# Reshaping a minibinder against an acidic Motilibacter protein

An aspartate sits in a loop between another aspartate and a proline, with tyrosines, a serine and an arginine from the binder gathered around it. It belongs to our target, a putative tRNA adenosine deaminase-associated protein from Motilibacter, and the sequence here may be just one domain of that protein.

Target: MAYFAALLSRDGGPWRPREVDVEGHDDVDALAQAMRRAAKGDALALLLLEHEDEWFAVVRAEDADDPQVFVSSAAGAAASPYAAALGYDPELAEDEEDDPAGDTEILADLGTEPDELLRLAGDDGPDVSEAVTALAEKAGFGELLDDMR

Starting minibinder, 80 residues: MPRFYVYSYREKEYREASSLEELVELVRRFRYASIRNANGKYILLASALRKSKVKRRDSEGRVFRIYRENGDLVYEYLEV

The predicted pose of the binder on its target:
């Protein structure tokens, strides 16, 4: 199984690349805590995850707020090894759809409005890597994300 | 005993909901909110998406879903 995961953080200034393990977390809070630790005190930590060429996810941990999660495919996230970390409950597996799920406002203040996020996630959107690159460009870390690939 | 906790990202505060109806009202009012079950566990909620649906389980084991339909927030318990 192949995936690309990039953690970026900032505290009002430039974005900084960080490292985090996306596997092995039992829930969203555990993943968010790992993201906050890796962010070394930055107020905002943003995780971009590409699962093969099939779907992407965004996880956001900012200050003491509850984390936010968006996935481009609920069915894809549910079938993945990081389903629990993304907030999926496996006891509900059989009714998951291929539709996006989660917080569509997750990147609104970083340049990607809900309608655009849903477009990038939808059937008419670009490939997964292009979608994630577009999110990164709007947020201002496009070059940094390319370097992390 | 609350069945759900709703966090408002704008107001930076939690509220409690003791029913799905109260949960829907809180999510509508807050616009940007996260939802946790009675045990405090974060629930990925499909309700912010068009008609996408994600099932969740409340603290009593009942299965429910919340989703958006034509911009309105809809909720339902599913048959056991």
């Amino acid at each position: 199984m192949a995936y690309f995961a990039a953690l970026l953080s900032r505290d009002g200034g430039p974005w900084r690349p960080r490292e985090v393990d996306v596997e092995g977390h039992d829930d969203v809070d555990a993943l968010a805590q790992a993201m906050r630790r890796a962010a070394k005190g930055d107020a905002l930590a943003l995780l971009l995850l590409e699962h093969e060429d099939e779907w992407f996810a965004v996880v956001r941990a900012e200050d003491a707020d509850d984390p936010q999660v968006f996935v481009s495919s609920a069915a894809g996230a549910a079938a993945s090894p990081y389903a629990a970390a993304l907030g999926y409950d496996p006891e509900l597996a059989e009714d998951e759809e291929d539709d996006p799920a989660g917080d569509t406002e997750i990147l609104a203040d970083l340049g990607t409005e809900p309608d655009e996020l849903l477009r990038l996630a939808g059937d008419d959107g670009p490939d997964v890597s292009e979608a994630v690159t577009a999110l990164a460009e709007k947020a201002g870390f496009g070059e940094l994300l390319d370097d992390m690939r | 005993m609350p069945r759900f906790y709703v966090y408002s990202y704008r107001e930076k505060e939690y509220r409690e909901a003791s029913s799905l109806e109260e949960l829907v009202e809180l999510v509508r009012r807050f616009r940007y909110a996260s939802i946790r079950n009675a045990n405090g566990k974060y629930i990925l909620l499909a309700s912010a998406l068009r008609k996408s649906k994600v099932k969740r389980r409340d603290s009593e084991g009942r299965v429910f879903r919340i989703y958006r339909e034509n911009g309105d927030l809809v909720y339902e318990y599913l048959e056991v």

That aspartate is the target's Asp66, part of a site made largely of acidic loops, with nonpolar residues such as Val28 and Val69 among them. All structures here are computed, and every verdict on binding comes from a prediction of the interface, not from a measurement.

Each mutant changes the binder and is compared with the working design, the best one so far.

## 1. p.Leu44Arg

With p.Leu44Arg, computed binding goes down. The binder's Leu44, on strand 4, rests against the target's Val69, and the arginine mutant has no reliably predicted placement. Even on an acidic target, a charge probably makes a poor partner for valine.

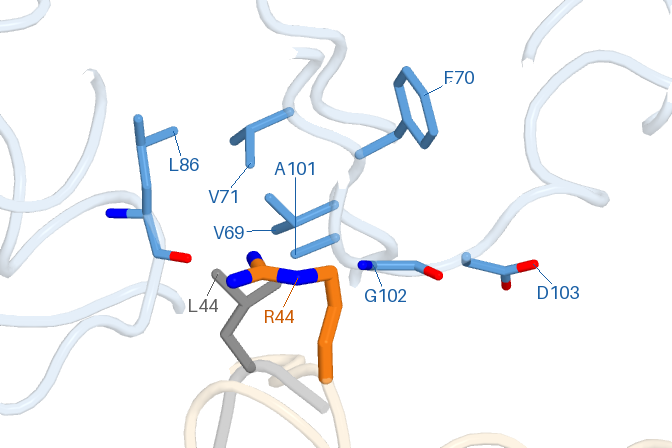
p.Leu44Arg overlaid on the earlier pose near target Val69 and Leu86, with the old side chain gray, the new one orange and target residues blue. Only one of the repeated predictions is pictured each time, with dashes for its possible hydrogen bonds; only those that persist from model to model count as bonds in the text.

## 2. p.Tyr7Lys

The p.Tyr7Lys mutant is a poorer predicted binder. On the binder's strand 1, Tyr7 hydrogen-bonds to target Asp65 and lies against both Asp65 and Asp66. With lysine, the docking becomes uncertain, suggesting that a complementary charge cannot replace the ring and its hydroxyl.

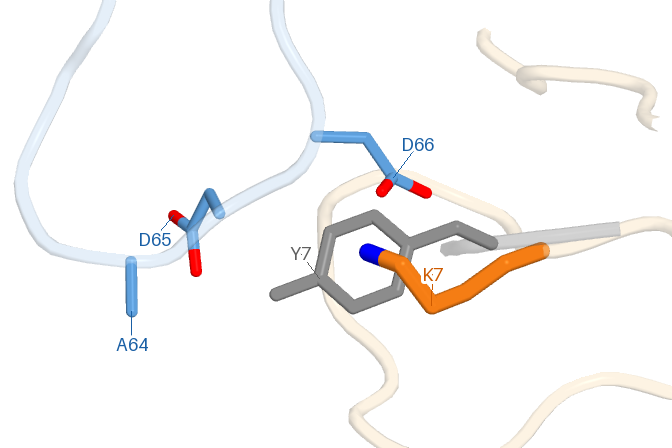
p.Tyr7Lys beside target Ala64, Asp65 and Asp66.

## 3. p.Arg36Gln

Computed binding drops with p.Arg36Gln. From strand 3, the binder's Arg36 forms salt bridges to target Asp29 and Asp66, linking separate stretches of the chain. Neutral glutamine cannot make such ion pairs, which may be why no dependable pose emerges.

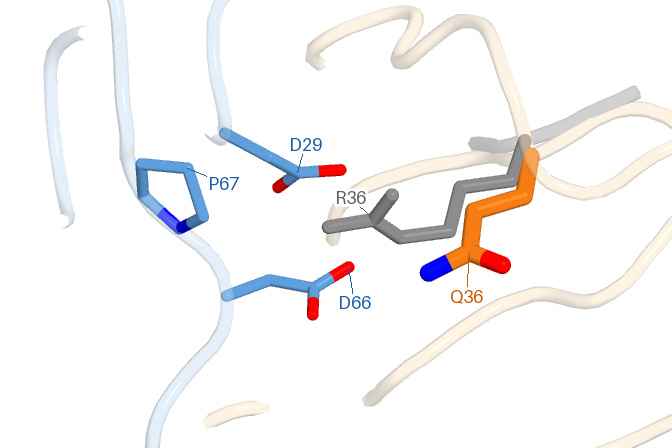
p.Arg36Gln overlaid on the earlier pose, with target Asp29, Asp66 and Pro67.

## 4. p.Leu44Gly

The change p.Leu44Gly makes a poorer predicted binder. Glycine has no side chain to lay against target Val69 and can loosen a strand, and the complex is no longer modelled with confidence. Together with the arginine result, this suggests that the position suits a nonpolar side chain.

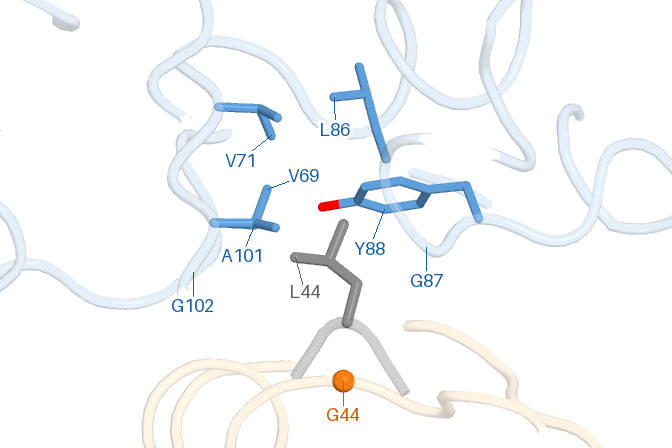
p.Leu44Gly near target Val69, Val71 and Leu86.

## 5. p.Lys12Ala

With p.Lys12Ala, computed binding falls. The binder's Lys12, on strand 2, makes a salt bridge with target Asp65. Alanine has neither the reach nor the charge for this, and the mutant's position on the target is unresolved.

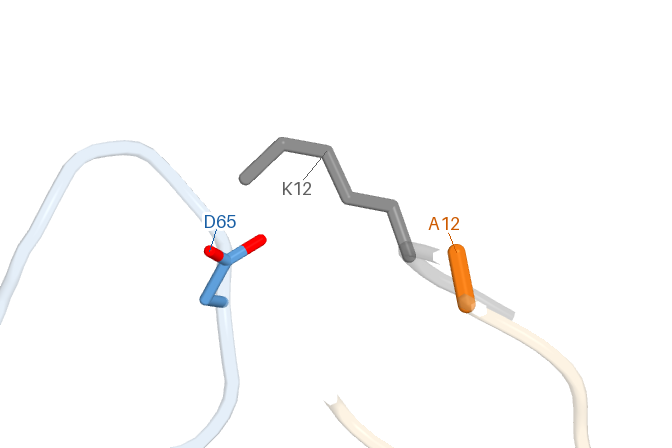
p.Lys12Ala beside target Asp65.

## 6. p.Tyr9Trp

The p.Tyr9Trp mutant is a poorer predicted binder. From a binder loop, Tyr9 lies against target Asp65, Asp66 and Gln68 and hydrogen-bonds to the backbone of Pro67. Tryptophan yields no trustworthy pose, perhaps because it is bulkier and lacks the hydroxyl.

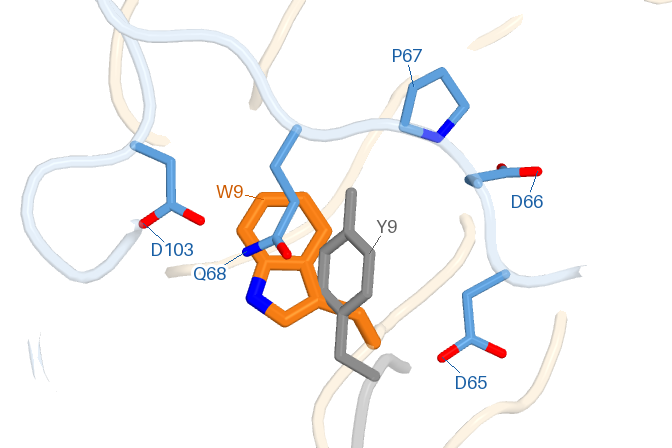
p.Tyr9Trp with target Asp65, Asp66, Pro67 and Gln68.

## 7. p.Arg57Leu and p.Arg65Tyr

When p.Arg57Leu and p.Arg65Tyr come together, computed binding goes down. The binder's Arg57, on strand 5, pairs with target Glu91, while its Arg65, on strand 6, has no lasting target contact. The mutant cannot be placed reliably. Losing the salt bridge is a plausible cause, but neither change is tested alone.

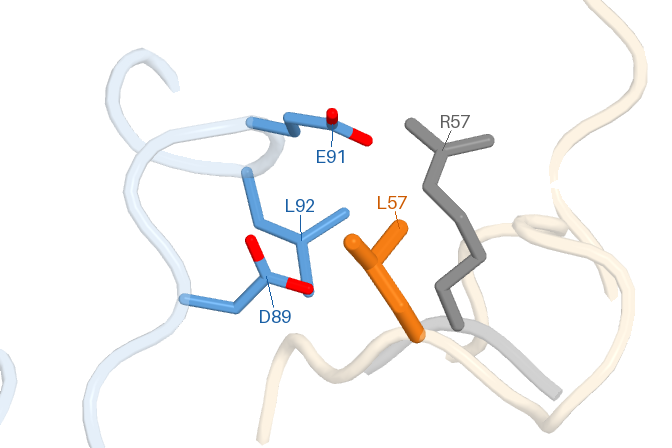
p.Arg57Leu overlaid on the earlier pose, with target Asp89, Glu91 and Leu92.

## 8. p.Ala46Phe

With p.Ala46Phe, computed binding goes up. The binder's Ala46, on strand 4, only grazes target Ala101, and phenylalanine makes no consistent contact with the target. The contacts do not explain the gain, though the ring might help the binder's own packing. Phe46 enters the working design.

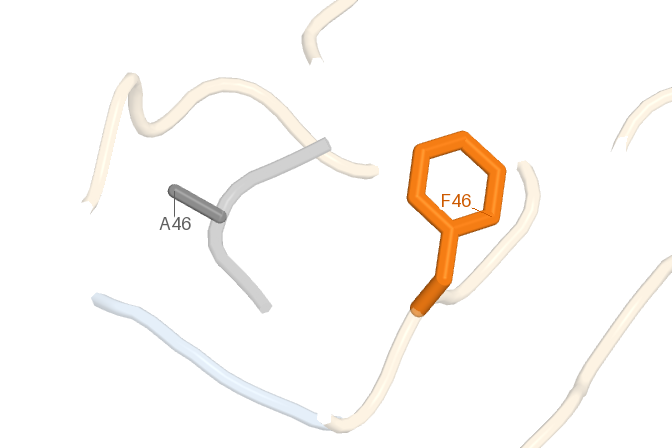
p.Ala46Phe with the old binder overlaid on the new pose, and no target residue near enough to draw.

## 9. p.Arg36Ala

Computed binding falls sharply with p.Arg36Ala. Alanine removes the binder's salt bridges to target Asp29 and Asp66, and the docking is uncertain. Like glutamine, it points to a need for positive charge between these aspartates.

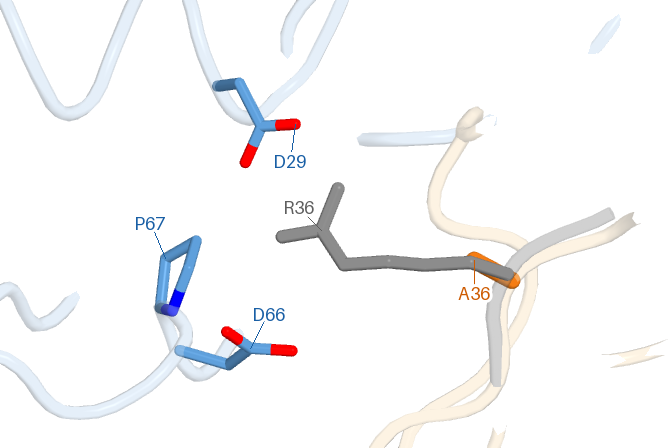
p.Arg36Ala overlaid on the earlier pose, with target Asp29, Asp66 and Pro67.

## 10. p.Lys55Glu

The p.Lys55Glu mutant is a far poorer predicted binder. Lys55, in a binder loop, lies along target Asp95 and forms a salt bridge with it. Glutamate probably turns that attraction into repulsion, and no dependable pose is found.

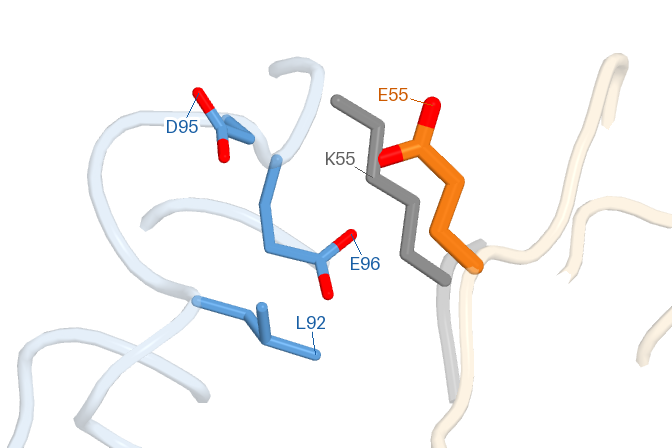
p.Lys55Glu overlaid on the earlier pose, with target Leu92, Asp95 and Glu96.

## 11. p.Leu49Gln

Computed binding declines with p.Leu49Gln. The binder's loop residue Leu49 rests on target Pro114, whereas glutamine merely brushes Thr104. Binder Leu45 and Ser52 pick up contacts, while Tyr9 slips off target Asp65. A nonpolar side chain seems the better match for the proline ring.

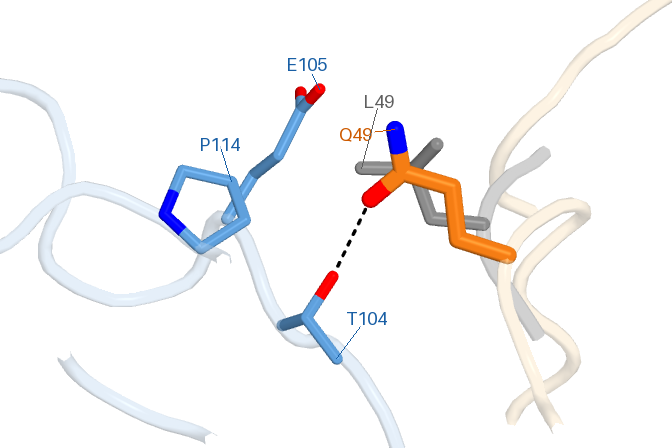
p.Leu49Gln near target Thr104, Glu105 and Pro114.

## 12. p.Arg56Gln

The change p.Arg56Gln gives a better predicted binder. On strand 5, the binder's Arg56 hydrogen-bonds to the backbone of target Gly87 and leans on Tyr88, while glutamine only skims Gly87 and Leu92. Next door, binder Lys55 gains a backbone hydrogen bond with target Glu96. This arginine has no salt bridge to lose, and a smaller residue may let its neighbor settle. Gln56 is kept.

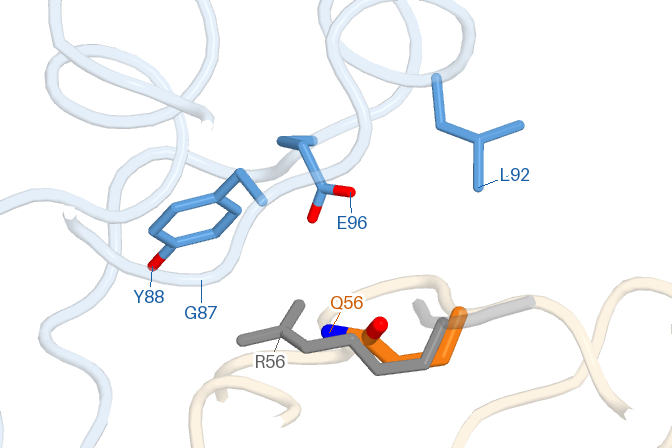
p.Arg56Gln with target Gly87, Tyr88, Leu92 and Glu96.

## 13. p.Tyr42Trp and p.Arg50Ile

With p.Tyr42Trp and p.Arg50Ile, both in binder loops, computed binding rises. Tyr42 touches target Val28 and Pro67. Tryptophan keeps its hydrogen bond to the Pro67 backbone and spreads across Val28, Asp66, Val69 and Gly87. Arg50 has no persistent target contact, and isoleucine just reaches target Gly102.

Binder Leu49 and Ser52 also gain contact with target Pro114 and Ala101, respectively. The larger ring plausibly suits its partly nonpolar patch, but the credit cannot be divided. Both changes carry forward.

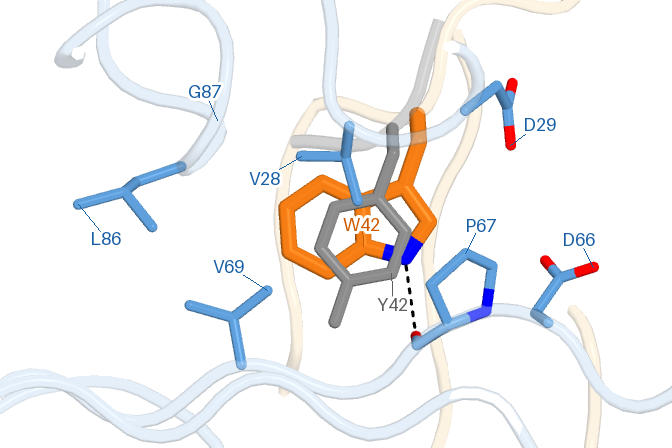
p.Tyr42Trp among target Val28, Asp66, Pro67, Val69 and Gly87.

## 14. p.Arg36Lys

The p.Arg36Lys mutant is a poorer predicted binder. Lysine preserves the salt bridges to target Asp29 and Asp66, but binder Trp42 loses its hydrogen bond to the target's Pro67 backbone, even as binder Tyr9 gains contacts. Charge alone appears insufficient. Arginine's longer reach and broad guanidinium group may hold this region in a better arrangement.

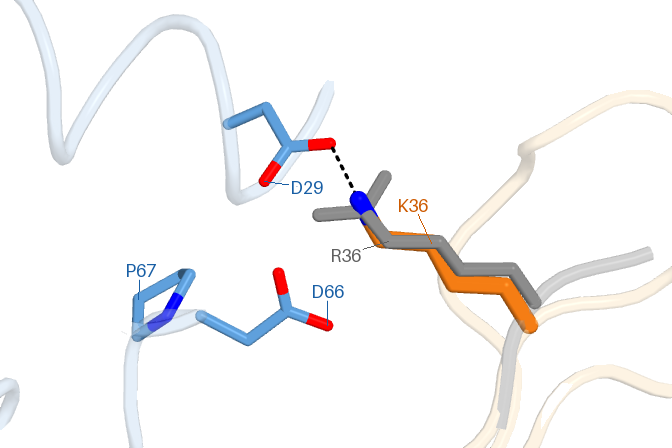
p.Arg36Lys with target Asp29, Asp66 and Pro67.

## 15. p.Ser47Lys

Computed binding goes down with p.Ser47Lys. On strand 4, the binder's Ser47 hydrogen-bonds to target Thr104, while lysine makes only glancing contact with Gly102 and Asp103. Binder Leu45 also comes away from target Gln68, Gly102 and Asp103, despite added contacts for binder Tyr9 and Trp42. The long side chain may keep the strand from sitting close.

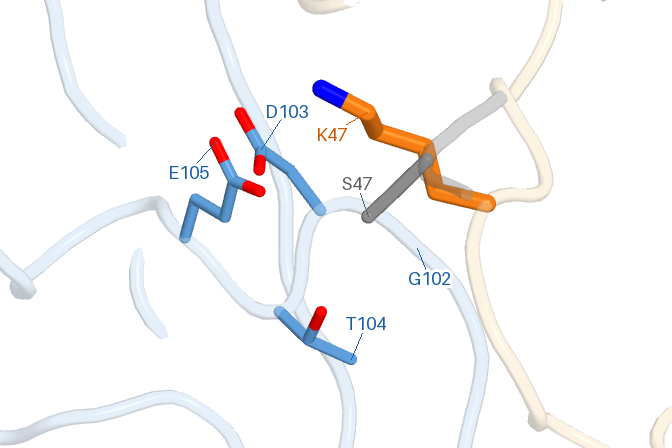
p.Ser47Lys beside target Gly102, Asp103 and Thr104.

## 16. p.Tyr7Lys

On the current working design, p.Tyr7Lys makes a poorer predicted binder. Lysine forms a salt bridge with target Asp66 but gives up tyrosine's hydrogen bond to Asp65. Binder Tyr9 loses its hold on target Asp66 and Pro67, and binder Lys12 its salt bridge to Asp65. A new ion pair between binder Arg31 and target Glu105 does not compensate. Tyr7 seems to organize its neighbors around the loop.

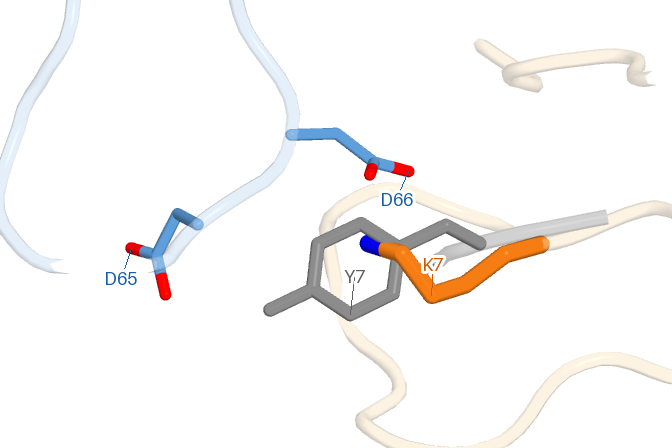
p.Tyr7Lys beside target Asp65 and Asp66.

## 17. p.Leu45Asn

With p.Leu45Asn, computed binding climbs steeply. The binder's Leu45, on strand 4, touches target Gln68, Gly102 and Asp103. Asparagine stays against the last two and adds a hydrogen bond to the backbone of target Val69. Binder Tyr9, Tyr14 and Trp42 gain contact with target Asp65, Asp66 and Pro67, respectively. A short amide probably suits this polar spot because it can satisfy an exposed backbone group, as leucine's side chain cannot. Asn45 joins the working design.

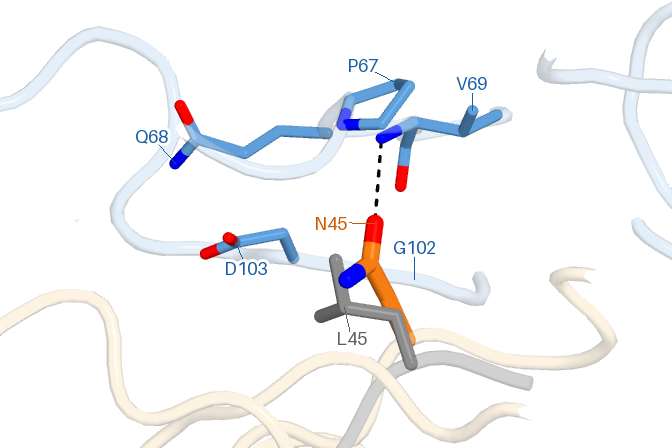
p.Leu45Asn with target Gln68, Val69, Gly102 and Asp103.

## 18. p.Leu73Tyr

The p.Leu73Tyr mutant is a better predicted binder. Neither residue makes sustained target contact from the binder's strand 7. Elsewhere, binder Ser52 meets target Asp99 and binder Lys55 leaves target Leu92, shifts that offer no clear explanation. Tyr73 is retained.

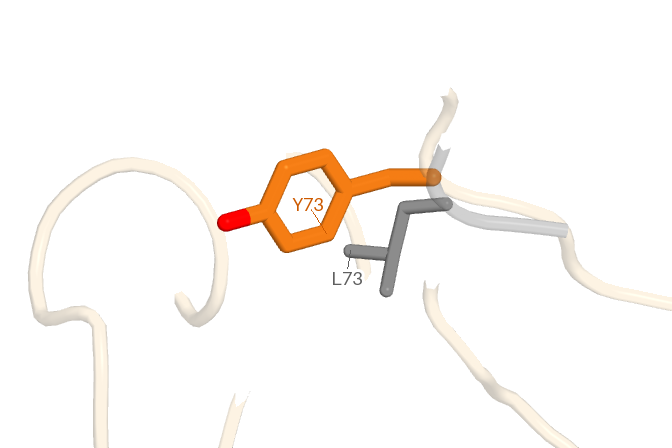
p.Leu73Tyr, with no target residue near enough to draw.

## 19. p.Val54Ala

Computed binding drops with p.Val54Ala. Val54, in a binder loop, sits against target Tyr88, while alanine only brushes that residue, Ala74 and Glu96. Binder Ser52 gains contact with target Ala101 but loses its hydrogen bond to the Pro100 backbone. Valine's extra bulk likely braces the loop against the aromatic ring.

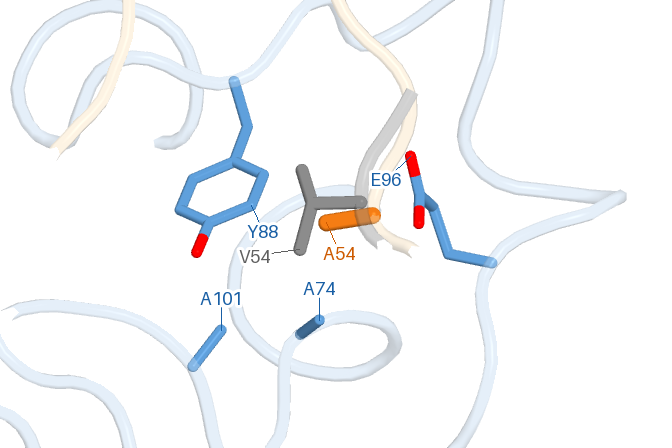
p.Val54Ala near target Ala74, Tyr88 and Glu96.

## What this target wants from a binder

The best design is mutant 18, which carries p.Tyr42Trp, p.Leu45Asn, p.Ala46Phe, p.Arg50Ile, p.Arg56Gln and p.Leu73Tyr. It is a far better predicted binder than the starting design, and its interface is modelled with confidence.

Final sequence: MPRFYVYSYREKEYREASSLEELVELVRRFRYASIRNANGKWILNFSALIKSKVKQRDSEGRVFRIYRENGDYVYEYLEV

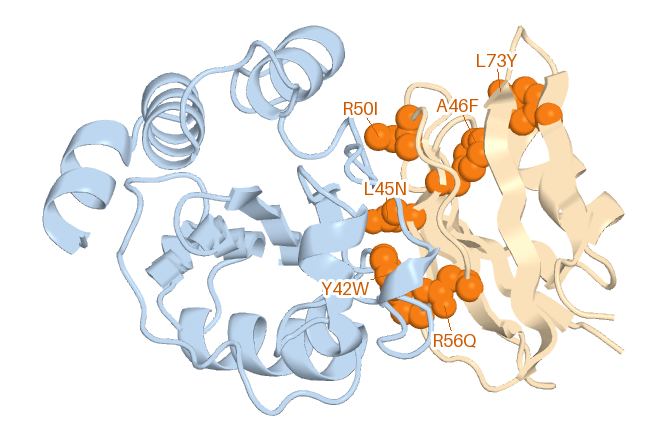
The whole final complex, with the target pale blue, the binder pale orange and side chains that differ from the start as orange spheres.

Around the target's Asp65, Asp66 and Pro67, the predictions favor tyrosines at binder positions 7 and 9, which offer both a flat surface and a hydroxyl. Binder Tyr14 and Ser34 also hydrogen-bond to Asp66, though neither is varied. Positive charge is favored where it has a definite partner: binder Arg36 between target Asp29 and Asp66, Lys12 at Asp65, and Lys55 at Asp95. Binder Arg57, which ends up paired with target Asp89 and Glu91, probably belongs in this group.

Where the target offers backbone or hydroxyl groups, the predictions prefer compact polar residues, notably binder Asn45 at target Val69 and Ser47 at Thr104. Neutral Gln56 finishes hydrogen-bonded to the target's Gly87 backbone. Nonpolar side chains are preferred at binder position 44, at 49 against target Pro114, and at 54 against Tyr88. Binder Trp42 and Ile50 are supported only as a pair, while Phe46 and Tyr73 help without any steady target contact.

The predictions weigh against removing salt bridges, putting an acid opposite target Asp95, and trimming nonpolar contacts. They also discourage adding positive charge simply because the target is acidic: lysine at binder position 7 or 47 and arginine at 44 all lower computed binding.